Biochemist: The target is a DUF427 domain-containing protein from Dikarya.

Target sequence: MSCATAKIGKTVLAKTDQWECVEGNVYFPRSSLQDSTGAFSLVKCDASTHCPWKGKASYYDIVIAETETVISEAAWYYEEPYKAAQNIKDYIAFYKNKVDVVVVVE

Starting nanobody, numbered sequentially: QVQLQESGGGLVQAGGSLRLSCAASGTSGIFIFMGWYRQAPGKEREFVATIESDGTIEYADSVKGRFTISRDNAKNTVYLQMNSLKPEDTAVYYCAVGLEDRGPEMYWGQGTQVTVSS

Co-folded model of the target and the binder:
């Protein structure tokens, strides 16, 4: 059974058995986010980047409630991706040097 | 910073072959991801082939069976062998590389023109 998990310490941000892998990054569906638990929040920030085939990426800071730690510009997503990247529309990806992303494929 | 040098483009008759090369340098970071993309005039840039550091390879459906991607980790170089070329393969071909810690951004080459005449 395959599973993708994103976490910071013991705080689980997302967990799913359905994800997309694009260019070595794991894209989590929004429904997999554990943001309703109050353990963390995603705060949209002003950062953006552009990819010629995916489109414009928007960014979140991650705030860990227990420690009040802010991990700046730690996640990105595409609101209006170009045609070839529609499979990751609104999915969330995390920087692997800021968030522990683990994929188990069976 | 990361520098990419592409070579191997040119003019070729339909049914012919070309081999593209792209040498990457300029960082101590690990090149997790190397790939080829192409853009024809008036069209969006599109994925052609990618190869990850663990050897995972992916091809666009339009090039499967005709193109072969490979990499030489000692030279930080990625290659694209293009066989059975068709006029619809005409485009500027871009090398792109990604580092493990760079998120959605990739480093892009300047591009090399491939023109396939009928």
């Amino acid at each position: 059974m395959s599973c993708a998990t994103a976490k910071i310490g013991k705080t689980v941000l997302a967990k799913t058995d359905q994800w997309e892998c694009v260019e070595g990054n794991v894209y989590f569906p929004r429904s997999s986010l554990q943001d309703s638990t109050g353990a963390f929040s995603l705060v949209k920030c002003d950062a953006s980047t552009h990819c010629p085939w995916k489109g414009k990426a928007s960014y979140y800071d991650i705030v860990i409630a227990e420690t009040e730690t802010v991990i700046s510009e730690a996640a990105w997503y595409y609101e209006e991706p170009y045609k070839a990247a529609q499979n990751i529309k609104d999915y969330i990806a995390f920087y692997k040097n800021k968030v522990d992303v683990v994929v188990v494929v069976e | 910073q990361v520098q990419l040098q592409e070579s191997g483009g040119g003019l070729v008759q339909a049914g012919g072959s070309l081999r593209l090369s792209c040498a990457a340098s300029g960082t101590s970071g690990i090149f997790i991801f190397m790939g080829w993309y192409r853009q024809a005039p008036g069209k969006e840039r599109e994925f052609v082939a990618t190869i990850e550091s663990d050897g995972t390879i992916e091809y666009a459906d339009s090039v499967k069976g005709r193109f072969t991607i490979s990499r030489d980790n000692a030279k930080n170089t990625v290659y694209l062998q293009m066989n059975s070329l068709k006029p619809e393969d005409t485009a500027v071909y871009y090398c792109a590389v990604g580092l493990e810690d760079r998120g959605p951004e990739m480093y892009w080459g300047q591009g090399t023109q491939v023109t396939v005449s009928s």

Structural biologist: Every structure here is predicted, and the binding outcomes are computed from those models rather than measured.

Biochemist: The first candidate carries p.Phe33Lys, p.Arg102Ile, p.Glu105Leu and p.Met106Ile. What do the original residues touch?

Structural biologist: Binder Phe33 in CDR1 and Met106 in CDR3 rest against target Glu23. Also in CDR3, Arg102 grazes target Tyr95 and Glu105 meets target Thr49. Predicted binding is far weaker, with no reliable placement of the nanobody, and no single mutation can be blamed.

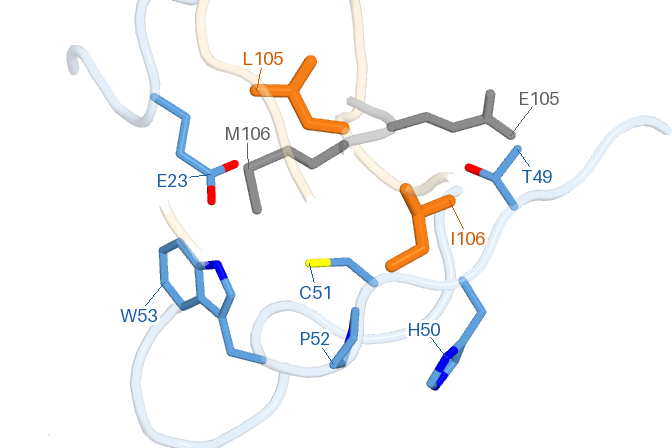
Binder p.Met106Ile and p.Glu105Leu near target Glu23, Thr49 and Trp53, with old side chains gray, new ones orange and target residues blue. Here and below, any dashes link polar atoms that lie close in one sampled model; the discussion ignores those that don't recur across predictions.

Biochemist: What about p.Phe33Val, p.Asp101Glu, p.Arg102Asn and p.Gly103Asn on the starting design?

Structural biologist: Besides the Phe33 and Arg102 contacts, binder Asp101 touches target Asn97, and Gly103's backbone hydrogen-bonds to target Asn25. The set is predicted to destabilize the complex. Its binding geometry is uncertain, so the cause is too.

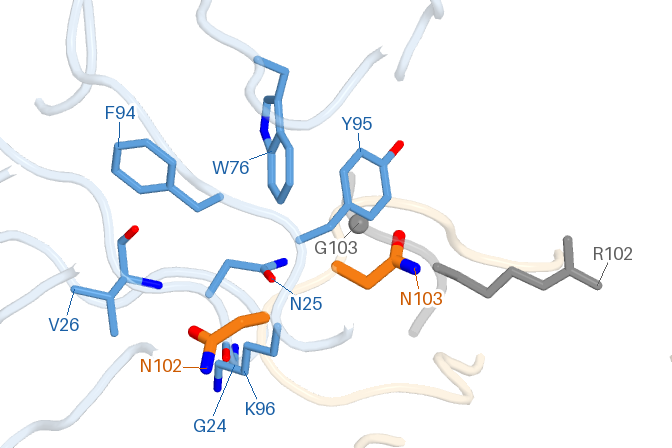
Binder p.Arg102Asn and p.Gly103Asn, overlaid on the earlier pose, near target Asn25, Trp76 and Tyr95.

Biochemist: And p.Pro104Leu alone?

Structural biologist: This CDR3 proline lies against target Trp76 and Tyr95. With leucine, predicted binding is much weaker, and no dependable pose emerges. Proline's compact ring probably suits those aromatics while stiffening the loop.

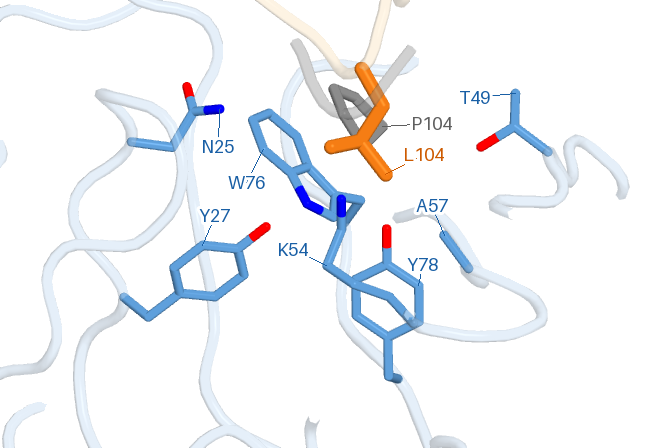
Binder p.Pro104Leu, overlaid on the earlier pose, near target Asn25, Trp76 and Tyr78.

Biochemist: Next door, what does p.Gly103Trp do?

Structural biologist: It replaces the glycine whose backbone bonds to target Asn25, and is predicted to destabilize the complex severely. The model cannot place the binder confidently. There may be no room for a side chain where the backbone approaches so closely.

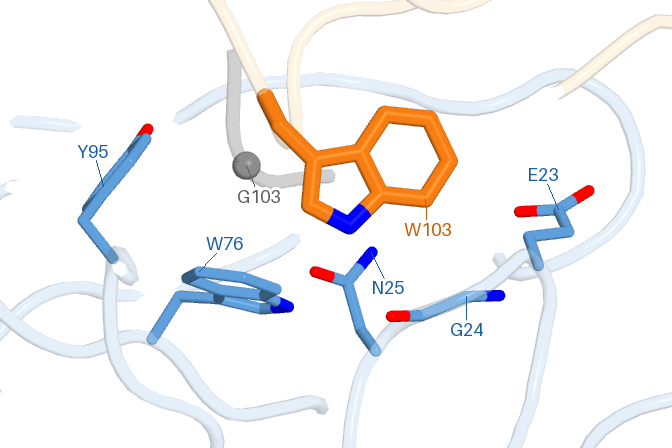
Binder p.Gly103Trp, overlaid on the earlier pose, near target Asn25, Trp76 and Tyr95.

Biochemist: How about p.Ile30Ser in CDR1?

Structural biologist: Binder Ile30 has no lasting target contact. Predicted binding is essentially unchanged. Serine makes none either, suggesting the greasy side chain is dispensable. The starting design stays.

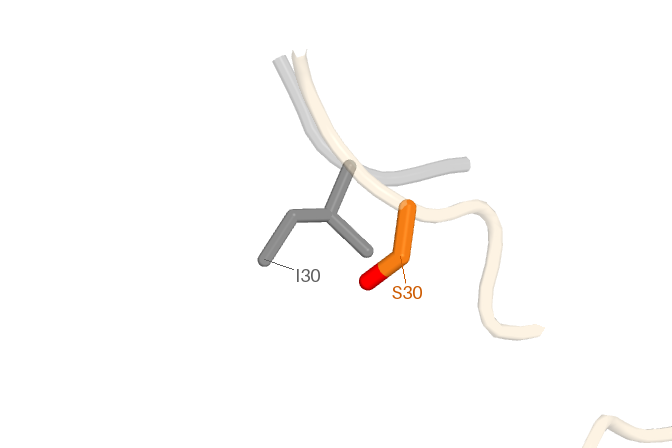
Binder p.Ile30Ser, with no target residue close enough to draw.

Biochemist: What happens with p.Met106Ile by itself?

Structural biologist: The methionine sits against target Glu23. This swap is predicted to stabilize the complex, giving a new best design so far. Isoleucine keeps that contact, although binder Glu105 loses target Thr49. The contacts don't explain the gain; perhaps a stiffer, branched side chain steadies CDR3.

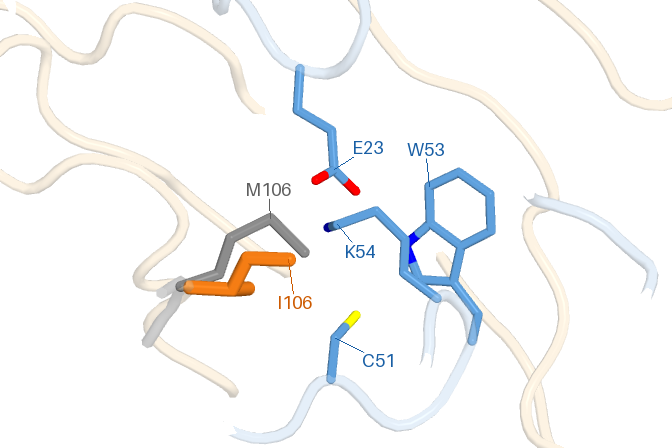
Binder p.Met106Ile near target Glu23, Trp53 and Lys54.

Biochemist: Keeping Ile106, what about p.Pro104Trp?

Structural biologist: Again this removes the proline beside target Trp76 and Tyr95. Predicted binding is far weaker, without a trustworthy pose. As with leucine, hydrophobicity seems unable to replace proline's shape and backbone constraint.

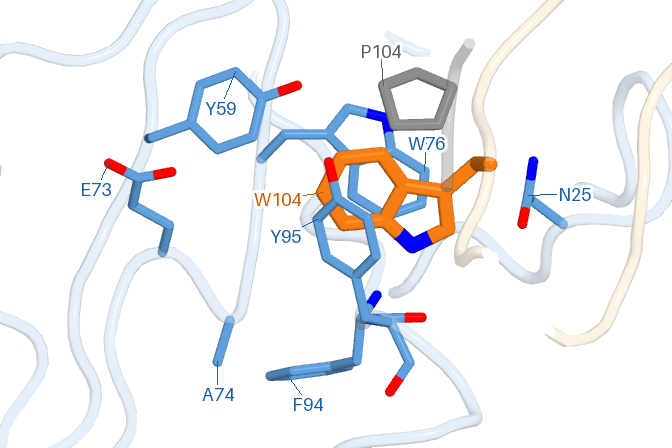
Binder p.Pro104Trp, overlaid on the earlier pose, near target Trp76, Phe94 and Tyr95.

Biochemist: And p.Ile30Asp?

Structural biologist: That is the CDR1 isoleucine without a steady partner. Predicted binding is stronger, so Asp30 joins Ile106 in the best design so far. Aspartate has no steady partner either. Since serine was neutral, charge or a loop adjustment might matter, but the contacts give no answer.

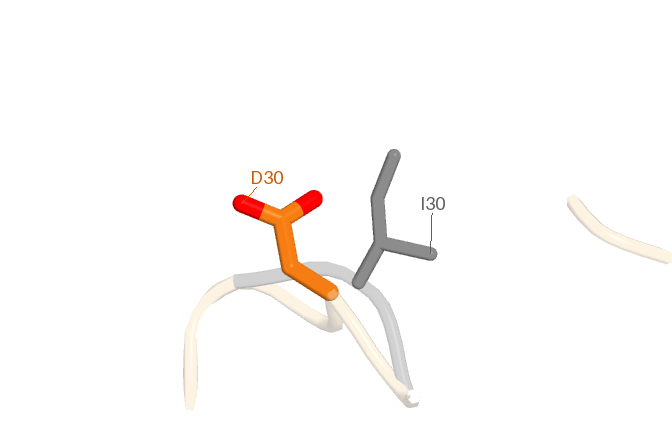
Binder p.Ile30Asp, with no target residue within drawing range.

Biochemist: Now take p.Ile32Leu, p.Phe33Tyr, p.Gly103Glu and p.Ile106Thr together.

Structural biologist: In the best design so far, CDR1's Ile32 touches target Gly24, Phe33 and Ile106 meet target Glu23, and Gly103 bonds to target Asn25. The combination is predicted to destabilize the complex greatly, leaving its arrangement unresolved. Losing the glycine is a plausible cause, though not isolated here.

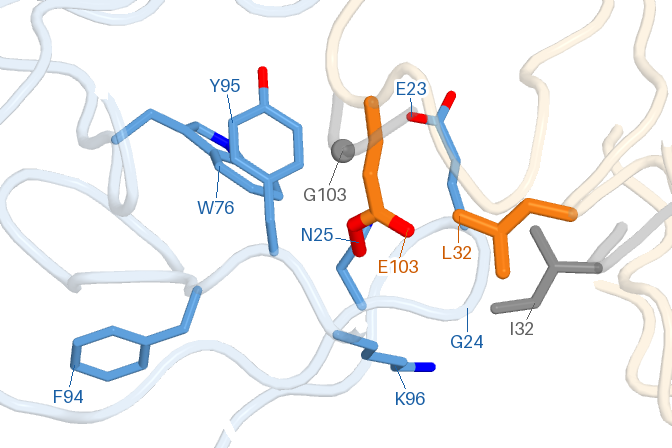
Binder p.Gly103Glu and p.Ile32Leu near target Glu23, Gly24 and Asn25.

Biochemist: What does p.Gly103Phe do alone?

Structural biologist: Here too the original contact is the backbone bond to target Asn25. Much weaker binding is predicted, with no credible pose. Like tryptophan, phenylalanine may crowd the site or disfavor a backbone bend that glycine allows.

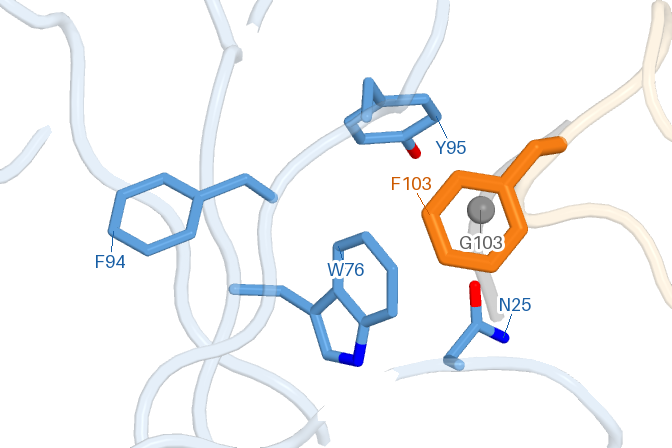
Binder p.Gly103Phe, overlaid on the earlier pose, near target Asn25, Trp76 and Tyr95.

Biochemist: And p.Ile32Tyr?

Structural biologist: The isoleucine leans on target Gly24. Tyrosine is predicted to destabilize the complex considerably. It still touches Gly24, but binder Glu52 loses its hydrogen bond to that residue's backbone, and binder Glu100 loses target Lys96. The bulky ring probably displaces neighboring contacts.

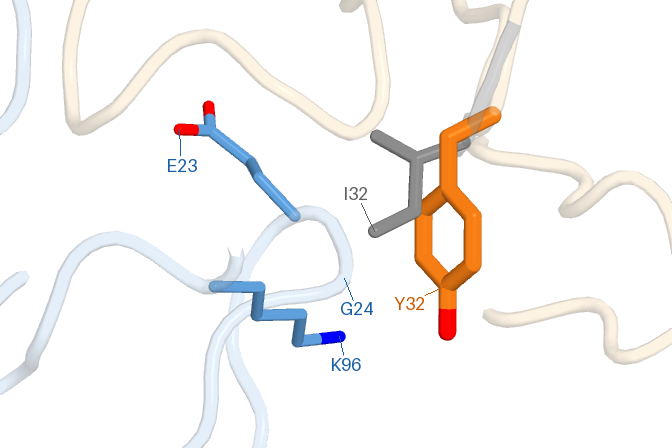
Binder p.Ile32Tyr near target Glu23, Gly24 and Lys96.

Biochemist: In CDR2, what about p.Ser53Gly?

Structural biologist: Binder Ser53 makes no persistent target contact. Predicted binding stays about the same. Glycine makes none either, so the hydroxyl appears unimportant. The mutation is not retained.

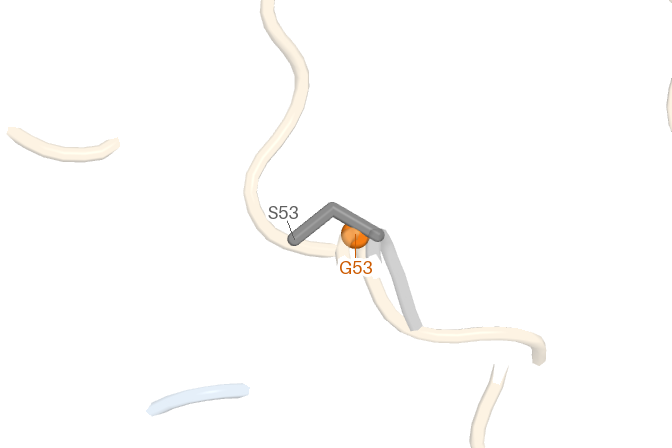
Binder p.Ser53Gly, with no target residue near enough to show.

Biochemist: How do p.Asp101Ser, p.Arg102Pro, p.Gly103Pro and p.Ile106Val fare?

Structural biologist: These CDR3 residues meet target Asn97, Tyr95 (only lightly), Asn25 and Glu23, respectively. Predicted binding is far weaker, and the docking is unreliable. Consecutive prolines restrict the backbone and remove its amide hydrogens, which could disrupt the loop, although the other mutations may contribute.

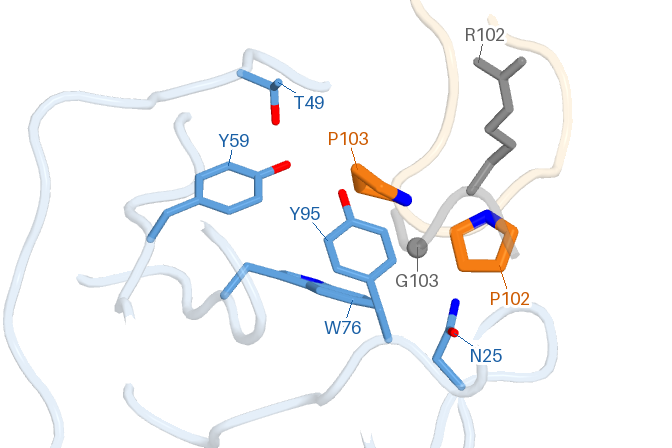
Binder p.Gly103Pro and p.Arg102Pro near target Asn25, Trp76 and Tyr95.

Biochemist: Consider p.Glu52Trp, p.Glu100Asp, p.Asp101Glu and p.Pro104Leu.

Structural biologist: CDR2's Glu52 bonds to target Gly24's backbone. In CDR3, Glu100 touches target Lys96, Asp101 target Asn97, and Pro104 target Trp76 and Tyr95. Together they are predicted to destabilize the complex sharply, with no settled pose. Leucine at 104 was already costly alone, so this says little about the others.

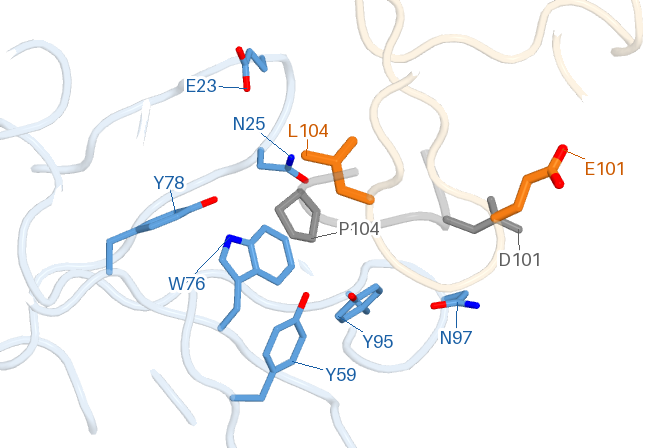
Binder p.Pro104Leu and p.Asp101Glu, overlaid on the earlier pose, near target Trp76, Tyr95 and Asn97.

Biochemist: What about p.Ser28Ile, p.Gly29Ser, p.Ile32Gln and p.Glu100Lys?

Structural biologist: CDR1's Ser28 and Gly29 have no steady partners, while Ile32 touches target Gly24 and Glu100 target Lys96. Predicted binding is stronger, and all four enter the best design so far. Gln32 keeps the Gly24 contact and adds hydrogen bonds to target Glu23's backbone and to target Asn25. Binder Ile28, Ser29 and Lys100 make no lasting contacts, and Ile106 loses target Glu23. Glutamine's slender side chain and amide tip plausibly suit this polar loop better than isoleucine or tyrosine, but no candidate isolates its effect.

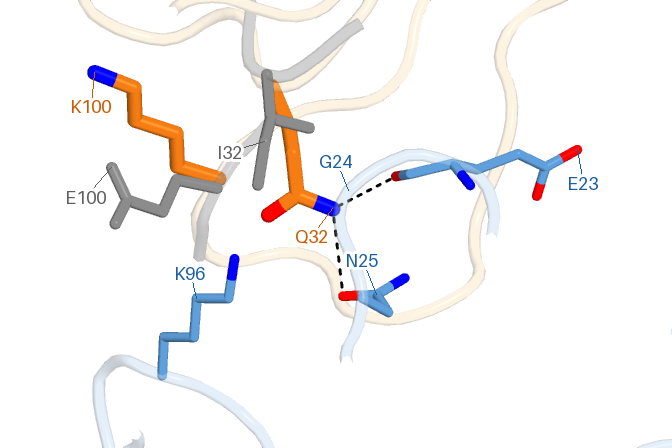
Binder p.Ile32Gln and p.Glu100Lys near target Glu23, Gly24, Asn25 and Lys96.

Biochemist: On that background, what do p.Phe33Ile, p.Glu52Trp, p.Asp101Glu and p.Gly103Ser do?

Structural biologist: Binder Phe33 rests on target Glu23, Glu52 touches target Gly24 and bonds to its backbone, Asp101 meets target Asn97, and Gly103 bonds to target Asn25. Predicted binding is much weaker, with no convincing placement. Both hydrogen-bonding positions change, which may matter, but the effects cannot be separated.

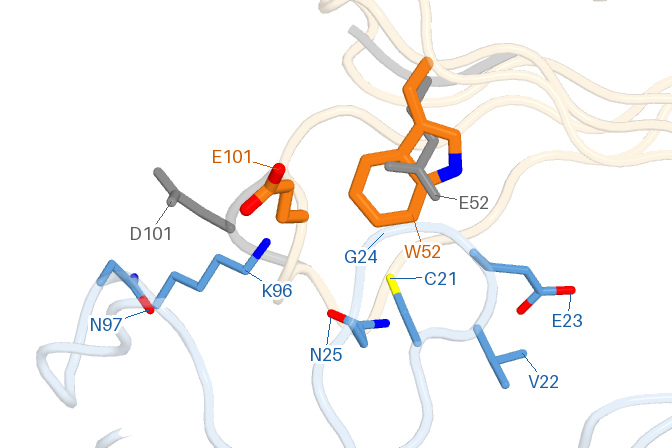
Binder p.Glu52Trp and p.Asp101Glu, overlaid on the earlier pose, near target Gly24, Lys96 and Asn97.

Biochemist: Which design is best overall?

Structural biologist: The one carrying p.Ser28Ile, p.Gly29Ser, p.Ile30Asp, p.Ile32Gln, p.Glu100Lys and p.Met106Ile. Its interface is confidently modelled, and its predicted binding is far stronger than the starting design's.

Final sequence: QVQLQESGGGLVQAGGSLRLSCAASGTISDFQFMGWYRQAPGKEREFVATIESDGTIEYADSVKGRFTISRDNAKNTVYLQMNSLKPEDTAVYYCAVGLKDRGPEIYWGQGTQVTVSS

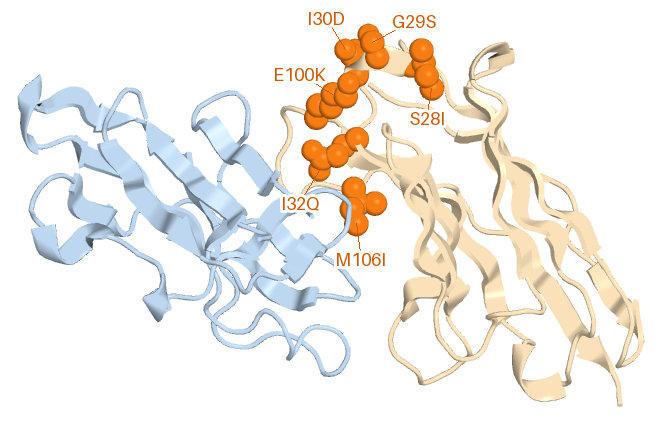
The whole final complex, with the target pale blue, the binder pale orange and side chains that differ from the start as orange spheres.

Biochemist: So what does this target want from a binder?

Structural biologist: The predictions favor hydrogen-bonding partners for the target's Glu23, Gly24 and Asn25, supplied by binder Gln32, Tyr37, Glu52 and the Gly103 backbone. They also favor compact Pro104 against target Trp76 and Tyr95.

Binder Phe33 covers target Glu23 and Asp101 meets target Asn97, though neither is varied alone. The unchanged framework adds Tyr37 against target Trp53, Arg45 and Trp108 against target Pro52, and Glu44 against target Tyr82. Binder Ile106 and Asp30 are favored despite lacking steady contacts in the final model.

The predictions argue against tyrosine at binder position 32 and against replacing Gly103 or Pro104, especially with bulky side chains: every candidate that alters either has weaker predicted binding.